Redesigning a minibinder against the calponin-homology domain of calmin

The target was the calponin-homology (CH) domain of human calmin, a small, mostly helical fold. The site lay mainly on helices near the two ends of its sequence, and the binder was a 73-residue miniprotein that faced it with two helices of its own.

Target sequence: NVQKRTFTRWINLHLEKCNPPLEVKDLFVDIQDGKILMALLEVLSGRNLLHEYKSSSHRIFRLNNIAKALKFLEDSNVKLVSIDAAEIADGNPSLVLGLIWNIILFFQ

Starting binder: QPLSPEELRLLEEIMEYMLPFLRDFRREHPDLPEVYRVKKREARRFFRRLYDKYRDSDPRAARLFRRKLRALD

Here is the predicted structure of the unmutated complex.
């Protein structure tokens, strides 16, 4: 999918700025734990966010990581119509792509 | 600051995707004119913001963005 590839490259361009650098290899899988989102938003905004990330295979932590990123976006006046943390945690392609699109529109 | 060549290429790809996407959406969903109008407005706002952001710091990139903005009309 062209949209998935282009958005992945856009995200990775910004994630290169992380220390240590991060890389998305499969967007719909790699976004599920919330780390990519928190790191991306930290780079784009210049505000601390990744320190709130909790590493765990348990779904409730992944949901909490994503929810913090979504709240950060809403606090930044990014309109997030009907984007549920659960859908991002499940890697729903259309909802993940829509979320990234809104981030590009606001921050770029 | 001017855009890096990689940033400019990715932005061009994004903009090139949006124009045919809007045309295809309008053709495939003539029953959803309000959704089409919202999507078109979002695209126009994005292209305009890119033009405004880079008009002084990267005039060559800004001219490209202006051409894409005009293509939305």
């Amino acid at each position: 999918n062209v949209q998935k590839r282009t958005f992945t490259r856009w995200i990775n361009l910004h994630l290169e700025k992380c220390n240590p650098p991060l890389e998305v290899k499969d967007l719909f899988v790699d976004i599920q734990d919330g780390k990519i989102l928190m790191a991306l938003l930290e780079v784009l905004s210049g505000r601390n966010l990744l320190h709130e990330y909790k590493s765990s295979s348990h779904r409730i932590f992944r949901l909490n990581n994503i929810a913090k990123a979504l709240k950060f976006l809403e606090d930044s006046n990014v309109k997030l119509v009907s984007i549920d943390a659960a859908e991002i945690a499940d890697g729903n392609p259309s909802l993940v792509l829509g979320l990234i699109w809104n981030i590009i529109l606001f921050f770029q | 600051q001017p855009l890096s060549p990689e940033e400019l290429r990715l932005l061009e790809e994004i903009m090139e995707y949006m124009l045919p996407f809007l045309r295809d959406f309008r053709r495939e969903h003539p029953d959803l004119p309000e959704v089409y109008r919202v999507k078109k407005r979002e695209a126009r706002r994005f292209f305009r913001r890119l033009y405004d952001k880079y008009r002084d710091s990267d005039p060559r990139a800004a001219r490209l963005f202006r051409r894409k903005l005009r293509a939305l009309d």

On the target, one side of the site ran from V2 to E16 and mixed polar residues such as Q3, T6 and R9 with the greasy F7, W10 and L13. The other held a hydrophobic patch of W101, I104, L105 and F106, ending at Q108. The binder's first helix spanned both sides, while its second lay beside target L105 and Q108.

Every structure and binding outcome here was computed, and none was measured. Each mutant was compared with the parent, meaning the best design up to that point.

Introducing E13→D/E42→D was predicted to leave binding intact. The shorter D13 kept the salt bridge to target R9, and D42, like the glutamate before it, only grazed target L105. The pose shifted, bringing binder L10 and I14 against target W10 and F21 against target Q3, while Y17 lost its hydrogen bond to that glutamine. These gains and losses may have cancelled, and the parent stayed.

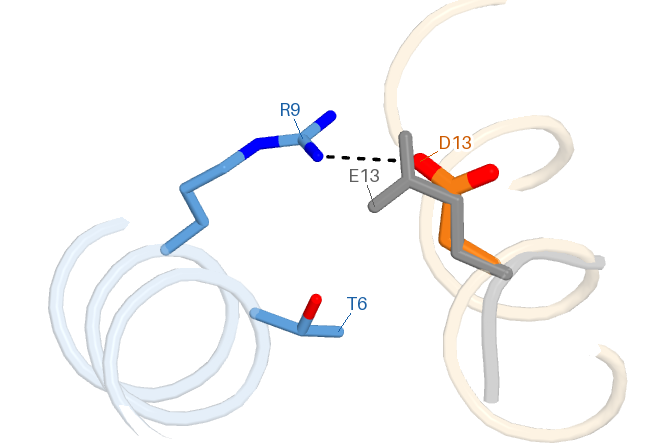
E13→D near target T6 and R9, with the old side chain gray, the new one orange and target residues blue. The close-ups each come from a single predicted structure, whose polar contacts are dashed; a bond that most other predictions lack is treated as absent in the text.

With L10→V/E42→D, the computed verdict was improvement. V10 kept the leucine's contacts with target R9 and L13 and added W10, while D42 settled against target L105. The pose again shifted, with binder I14 reaching target W10, F21 meeting target Q3 in place of Y17, and F25 finding target S94. Since E42→D had also been in the neutral first mutant, the compact valine seemed the likelier cause, though it was never tested alone. Both mutations were carried forward.

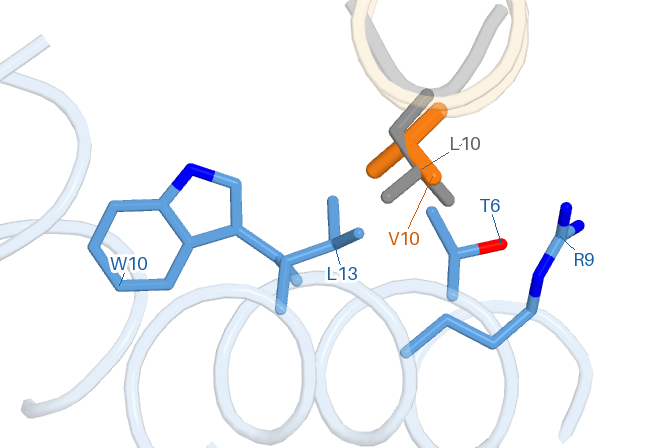
L10→V among target T6, R9, W10 and L13.

M18→L/F21→Y/L32→I yielded a binder predicted to grip less firmly than the parent. L18 still touched target W101, but where F21 had nestled among target Q3, F7, L97 and W101, tyrosine kept only Q3. I32 left target L95 and merely brushed S94. Lost hydrophobic contact was a plausible cost, and the set was discarded.

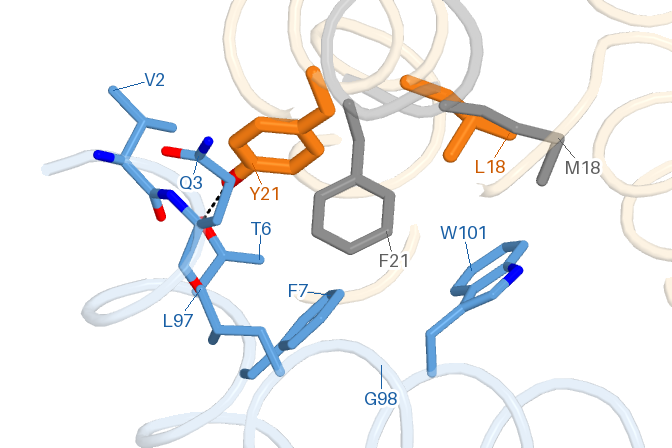
F21→Y and M18→L near target Q3, F7, L97 and W101.

Introducing Y17→V made no real difference to predicted binding. The tyrosine had rested on target V2, and valine only skimmed target T6, while binder F25 picked up target L97. In this pose the ring apparently contributed little. The parent was retained.

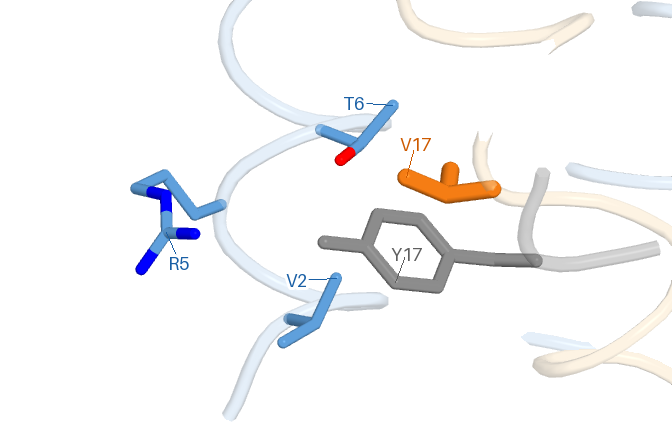
Y17→V beside target V2, R5 and T6.

For Y36→Q, the computed verdict was severe impairment. On the binder's second helix, Y36 had lain against target I83, L95 and G98, and the glutamine mutant could not be placed on the target with confidence. A polar amide was probably a poor cover for that nonpolar surface, and the tyrosine stayed.

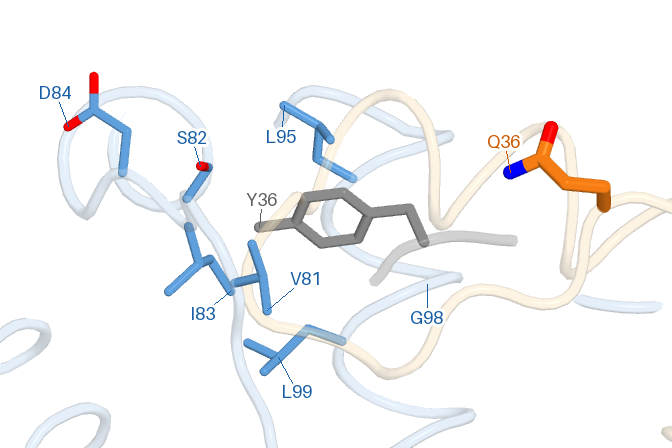
Y36→Q near target I83, L95 and G98, with the mutant laid onto the parent's pose.

Y17→F/Y36→L gave a binder expected to hold about as firmly as the parent. F17 spread from target V2 onto Q3, T6, F7 and W101. L36 kept target I83, and its backbone made a hydrogen bond to target N102. Leucine's greasiness may explain why it was tolerated where glutamine was not, although F17 could have masked a loss. Neither mutation was kept.

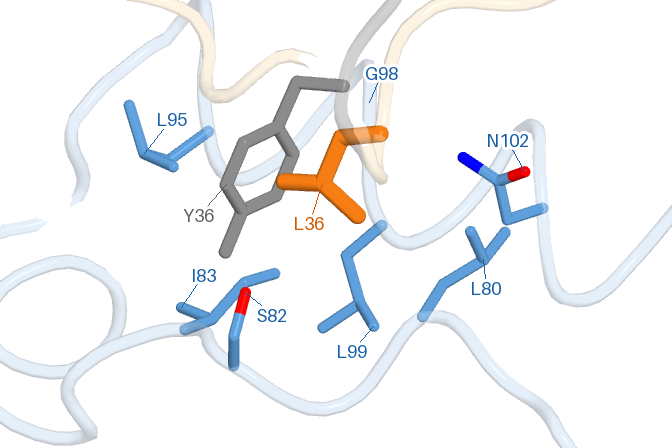
Y36→L near target I83, L95, G98 and N102.

Introducing M18→V left modelled binding about where it was. Methionine had touched target W101, whereas valine sat against target Q3, T6 and F7, and binder D42 slipped off target L105. One set of contacts seemed to substitute for another, and the parent stood.

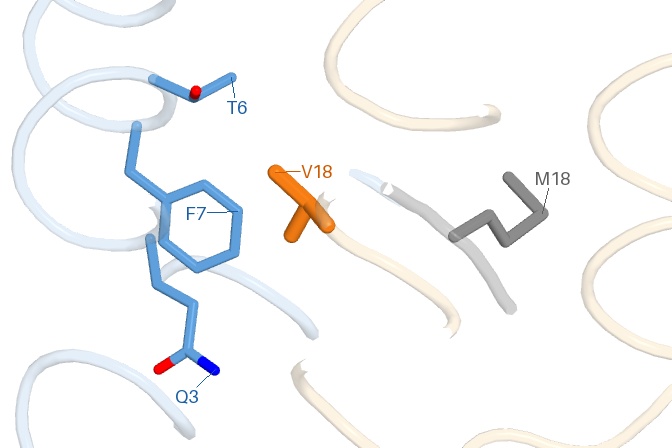
M18→V beside target Q3, T6 and F7, with the parent laid onto the mutant's pose.

With E13→D/F21→Q, the predicted verdict was improvement. D13 held the salt bridge to target R9 but gave up a hydrogen bond to T6, and Q21 had no stable partner in place of the phenylalanine's hydrophobic cluster. The pose shifted, restoring the hydrogen bond from binder Y17 to target Q3 while loosening contacts with target S94, W101 and I104. With so much lost, the contacts did not readily explain the gain, though removing the ring may have allowed a better seating. This became the parent.

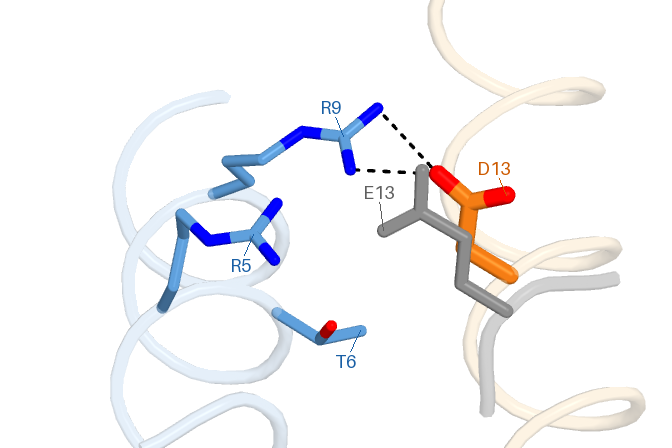
E13→D beside target R5, T6 and R9.

Y17→R/F46→M produced a binder predicted to grip far less firmly, with no reliable placement on the target. In the parent, Y17 was hydrogen-bonded to target Q3, and F46 covered target W101, I104, L105 and Q108. Swapping both rings for flexible chains, one of them charged, disturbed both sides of the site at once, so the blame could not be divided. The pair was dropped.

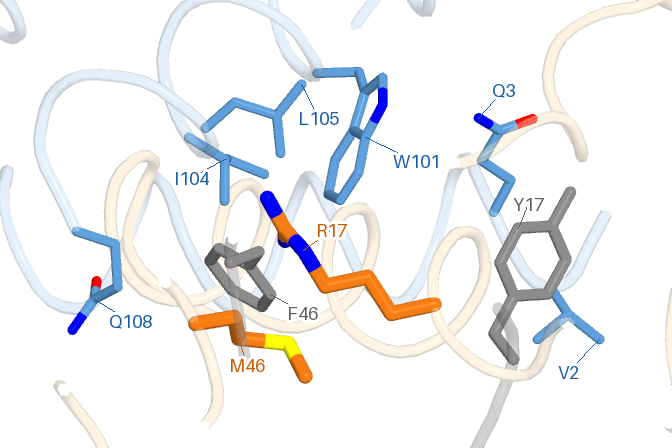
F46→M and Y17→R near target Q3, W101, I104, L105 and Q108, with the mutant laid onto the parent's pose.

Introducing E6→R/R26→K/F46→L raised predicted binding. Reversing the charge at binder position 6 traded a salt bridge with target R9 for one with target E16. L46 kept target W101, L105 and Q108 while releasing I104, and position 26 had no lasting target contact before or after. The new charge pair or the trimmer hydrophobe could have been responsible, and all three mutations went forward.

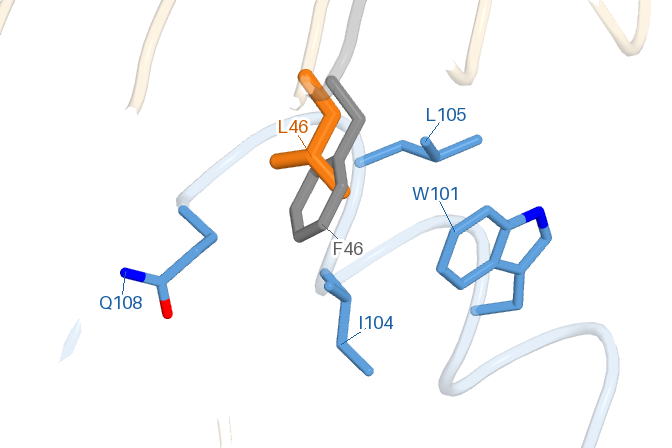
F46→L against target W101, I104, L105 and Q108.

For L11→K, the computed verdict was a large impairment. Binder L11 had leaned on target Q108, and with lysine there the complex had no trustworthy pose. The likely trouble was a charge where the interface, or the binder's own core, needed a nonpolar side chain. Leucine remained.

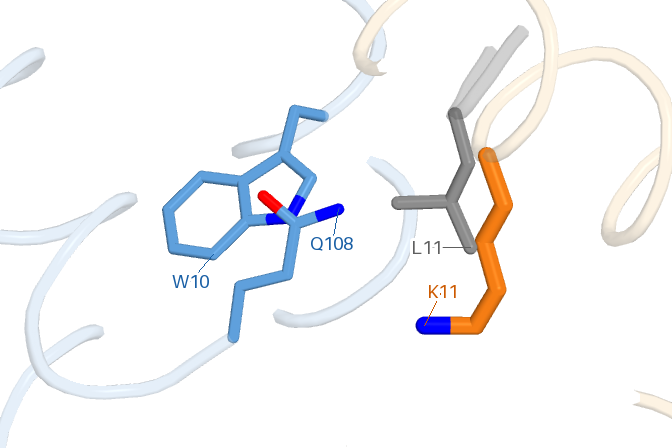
L11→K near target W10 and Q108.

I14→V/L32→D/A43→V yielded a binder modelled to grip more firmly. V14 kept target T6 and W10 and added I104, V43 reached target L105 where alanine had made no steady contact, and the loop residue at 32 stayed clear of the target. Binder Y17 gained target F7 and W101, and M18 gained I104, although R6, D42 and L46 each shed a contact. A smaller residue at 14 may have let the first helix nestle closer, but it was not tested separately. The trio was adopted.

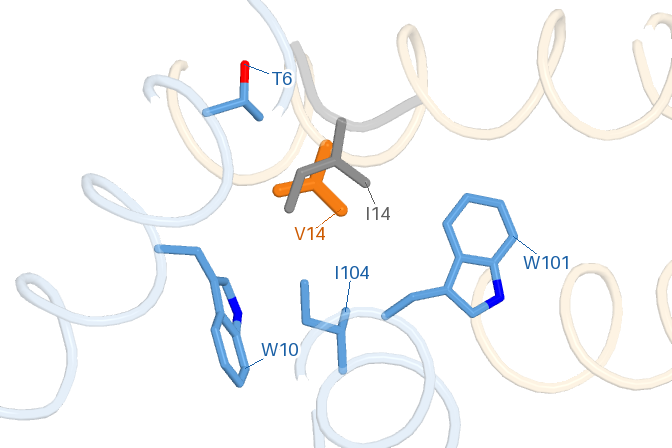
I14→V among target T6, W10, W101 and I104.

Introducing D42→E/L46→F, which restored two starting residues, lowered predicted binding. D42 had rested on target F106, whereas E42 only glanced off L105. F46 added target I104, and binder R49 gained a hydrogen bond to the backbone of target F106, so extra contacts evidently did not guarantee a better fit. The parent kept its shorter side chains.

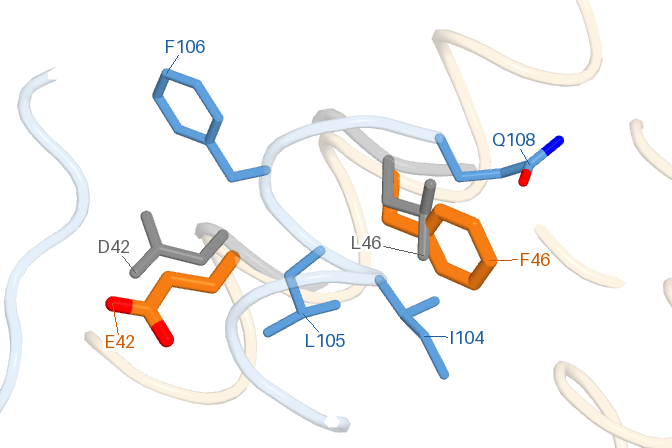
L46→F and D42→E beside target I104, L105, F106 and Q108.

With V43→L/L46→M/R49→K, the modelled verdict was impairment. L43 all but lost target L105, while M46 added I104. R49 had donated hydrogen bonds to the backbone of target L105 and Q108, and lysine bonded to the backbone of F106 instead. Binder R41 also came near the like-charged target K79. Arginine's broad guanidinium group may suit the end of this target helix better than a single amine does. None of these mutations was retained.

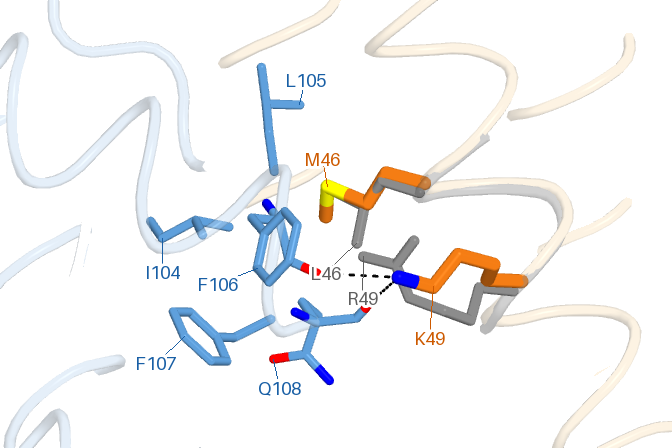
L46→M and R49→K near target I104, L105, F106, F107 and Q108.

D42→V/R49→V gave a binder expected to hold far more weakly, and no convincing pose emerged. Valine could not supply the side-chain hydrogen bonds that R49 made to the target backbone. That was a plausible cause, but D42, which had touched target F106, changed too. The parent stood.

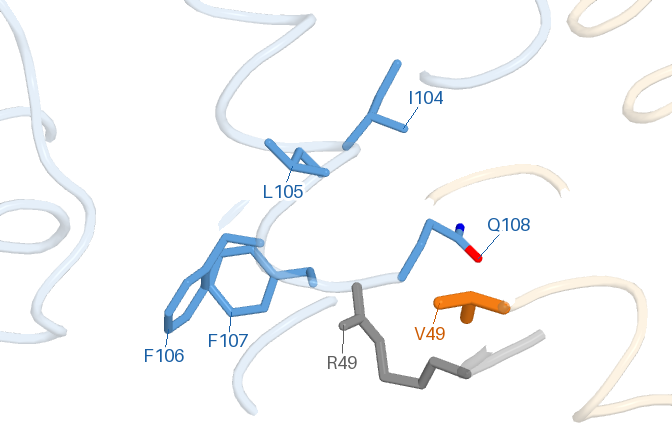
R49→V near target L105, F106, F107 and Q108.

Introducing R6→M/L11→I/Y17→L reduced predicted binding. M6 lost the salt bridge to target E16, and I11 scarcely reached target Q108. L17 still met target Q3 and F7 and added T6, but lacked the tyrosine's hydrogen bond to Q3 and its contact with W101. Any of these losses could have mattered, and the set was rejected.

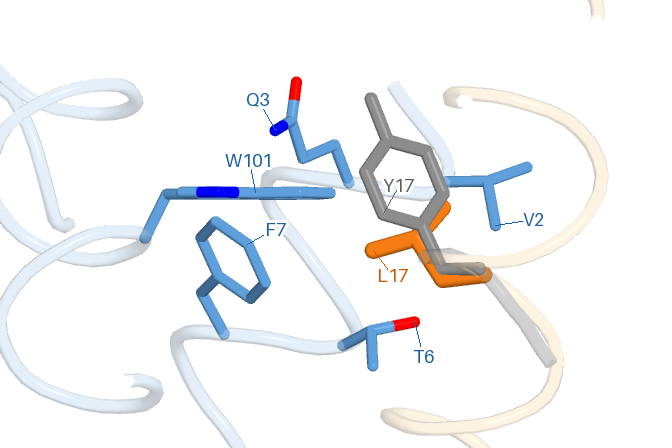
Y17→L among target Q3, T6, F7 and W101.

For R6→Q/L11→A/L46→A, the computed verdict was a steep decline. Q6 lay against target L13 without the bridge to E16. A11 hardly reached target Q108, A46 kept only target L105, and binder V14 lost target I104. The alanines probably left the area around target Q108 underfilled, compounding the lost charge pair. The parent was unchanged.

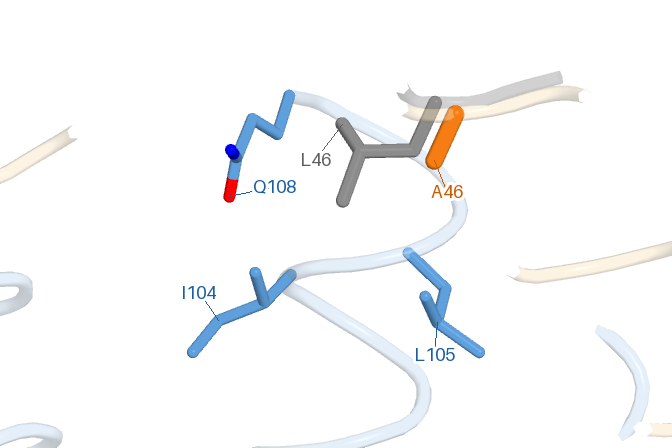
L46→A beside target I104, L105 and Q108.

P20→N yielded a binder predicted to grip more firmly. Neither residue made steady contact with the target, and the only new contact was between binder D42 and target L105. Proline lacks the backbone NH needed for regular helical hydrogen bonding, so replacing it may have steadied the binder's first helix. The asparagine was carried forward.

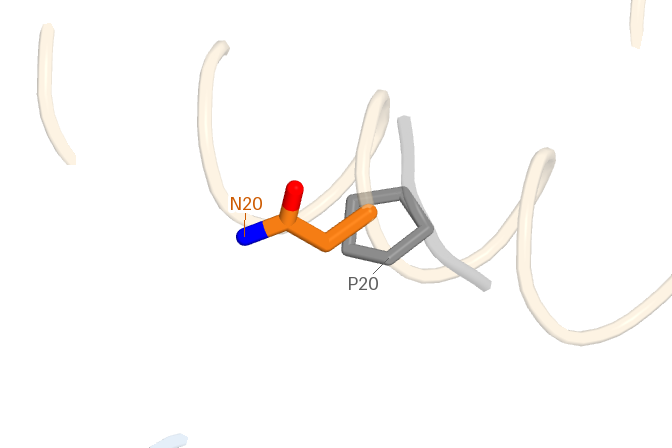
P20→N, with no target residue close enough to be drawn.

Introducing E7→M/V14→L sharply lowered predicted binding. M7 extended from target L13 onto W10 and H14, but L14 traded target W10 for F7. Binder Y17 lost target F7, and M18 lost I104 and L105. Leucine may have fitted less well than the beta-branched isoleucine and valine, displacing its neighbours, though M7 could not be cleared. Both mutations were discarded.

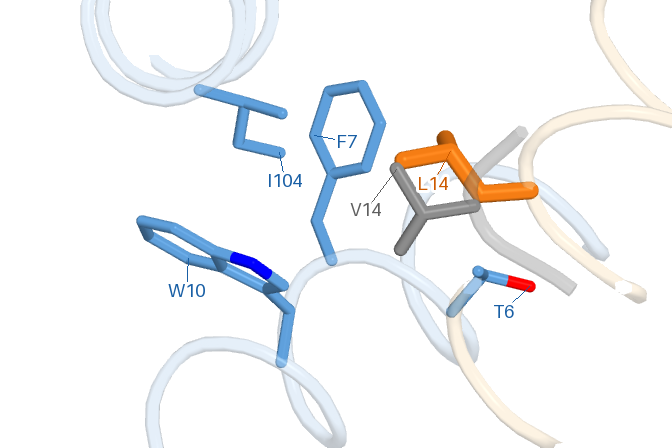
V14→L among target T6, F7, W10 and I104.

The best design overall was therefore the P20→N mutant, which had a confidently modelled interface and was predicted to bind far better than the starting binder. In full, it carried E6→R/L10→V/E13→D/I14→V/P20→N/F21→Q/R26→K/L32→D/E42→D/A43→V/F46→L.

Final binder: QPLSPRELRVLEDVMEYMLNQLRDFKREHPDDPEVYRVKKRDVRRLFRRLYDKYRDSDPRAARLFRRKLRALD

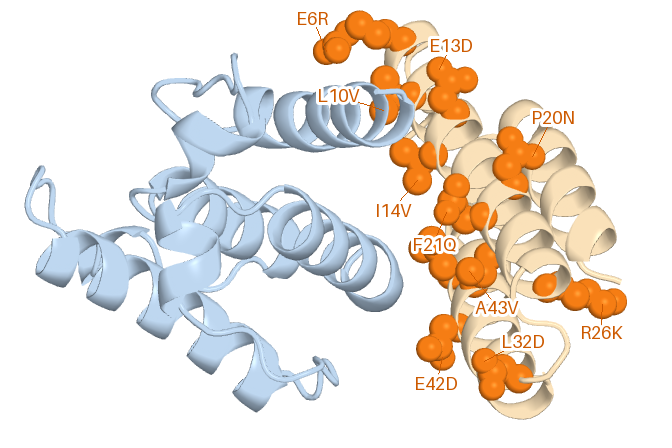
The whole final complex, with the target pale blue, the binder pale orange and side chains that differ from the start as orange spheres.

For this target, the predictions favored compact hydrophobes at the centre of the binder's first helix: valine at 10 against target R9, W10 and L13, and valine at 14 against target T6, W10 and I104. Beside them, binder R6 paired with target E16 and D13 with target R9. In the final pose, binder Y17 offered a ring to target F7 and W101 and a hydrogen bond to Q3, while M18 covered target W101, I104 and L105. Near target L105 and Q108, the favored arrangement had binder leucines at 11 and 46, supported by L50, with a short aspartate at 42 and an arginine at 49 to bond to the target backbone.

The predictions argued against lysine at binder position 11, proline at 20 and, at least in the earlier pose, glutamine at 36. More tentatively, because these mutations came in groups, they disfavored leucine at 14, alanine at 11 and 46, and giving up R6, R49 or, in the later pose, Y17. Overall they favored side chains that fitted the site snugly over larger ones that simply touched more of it.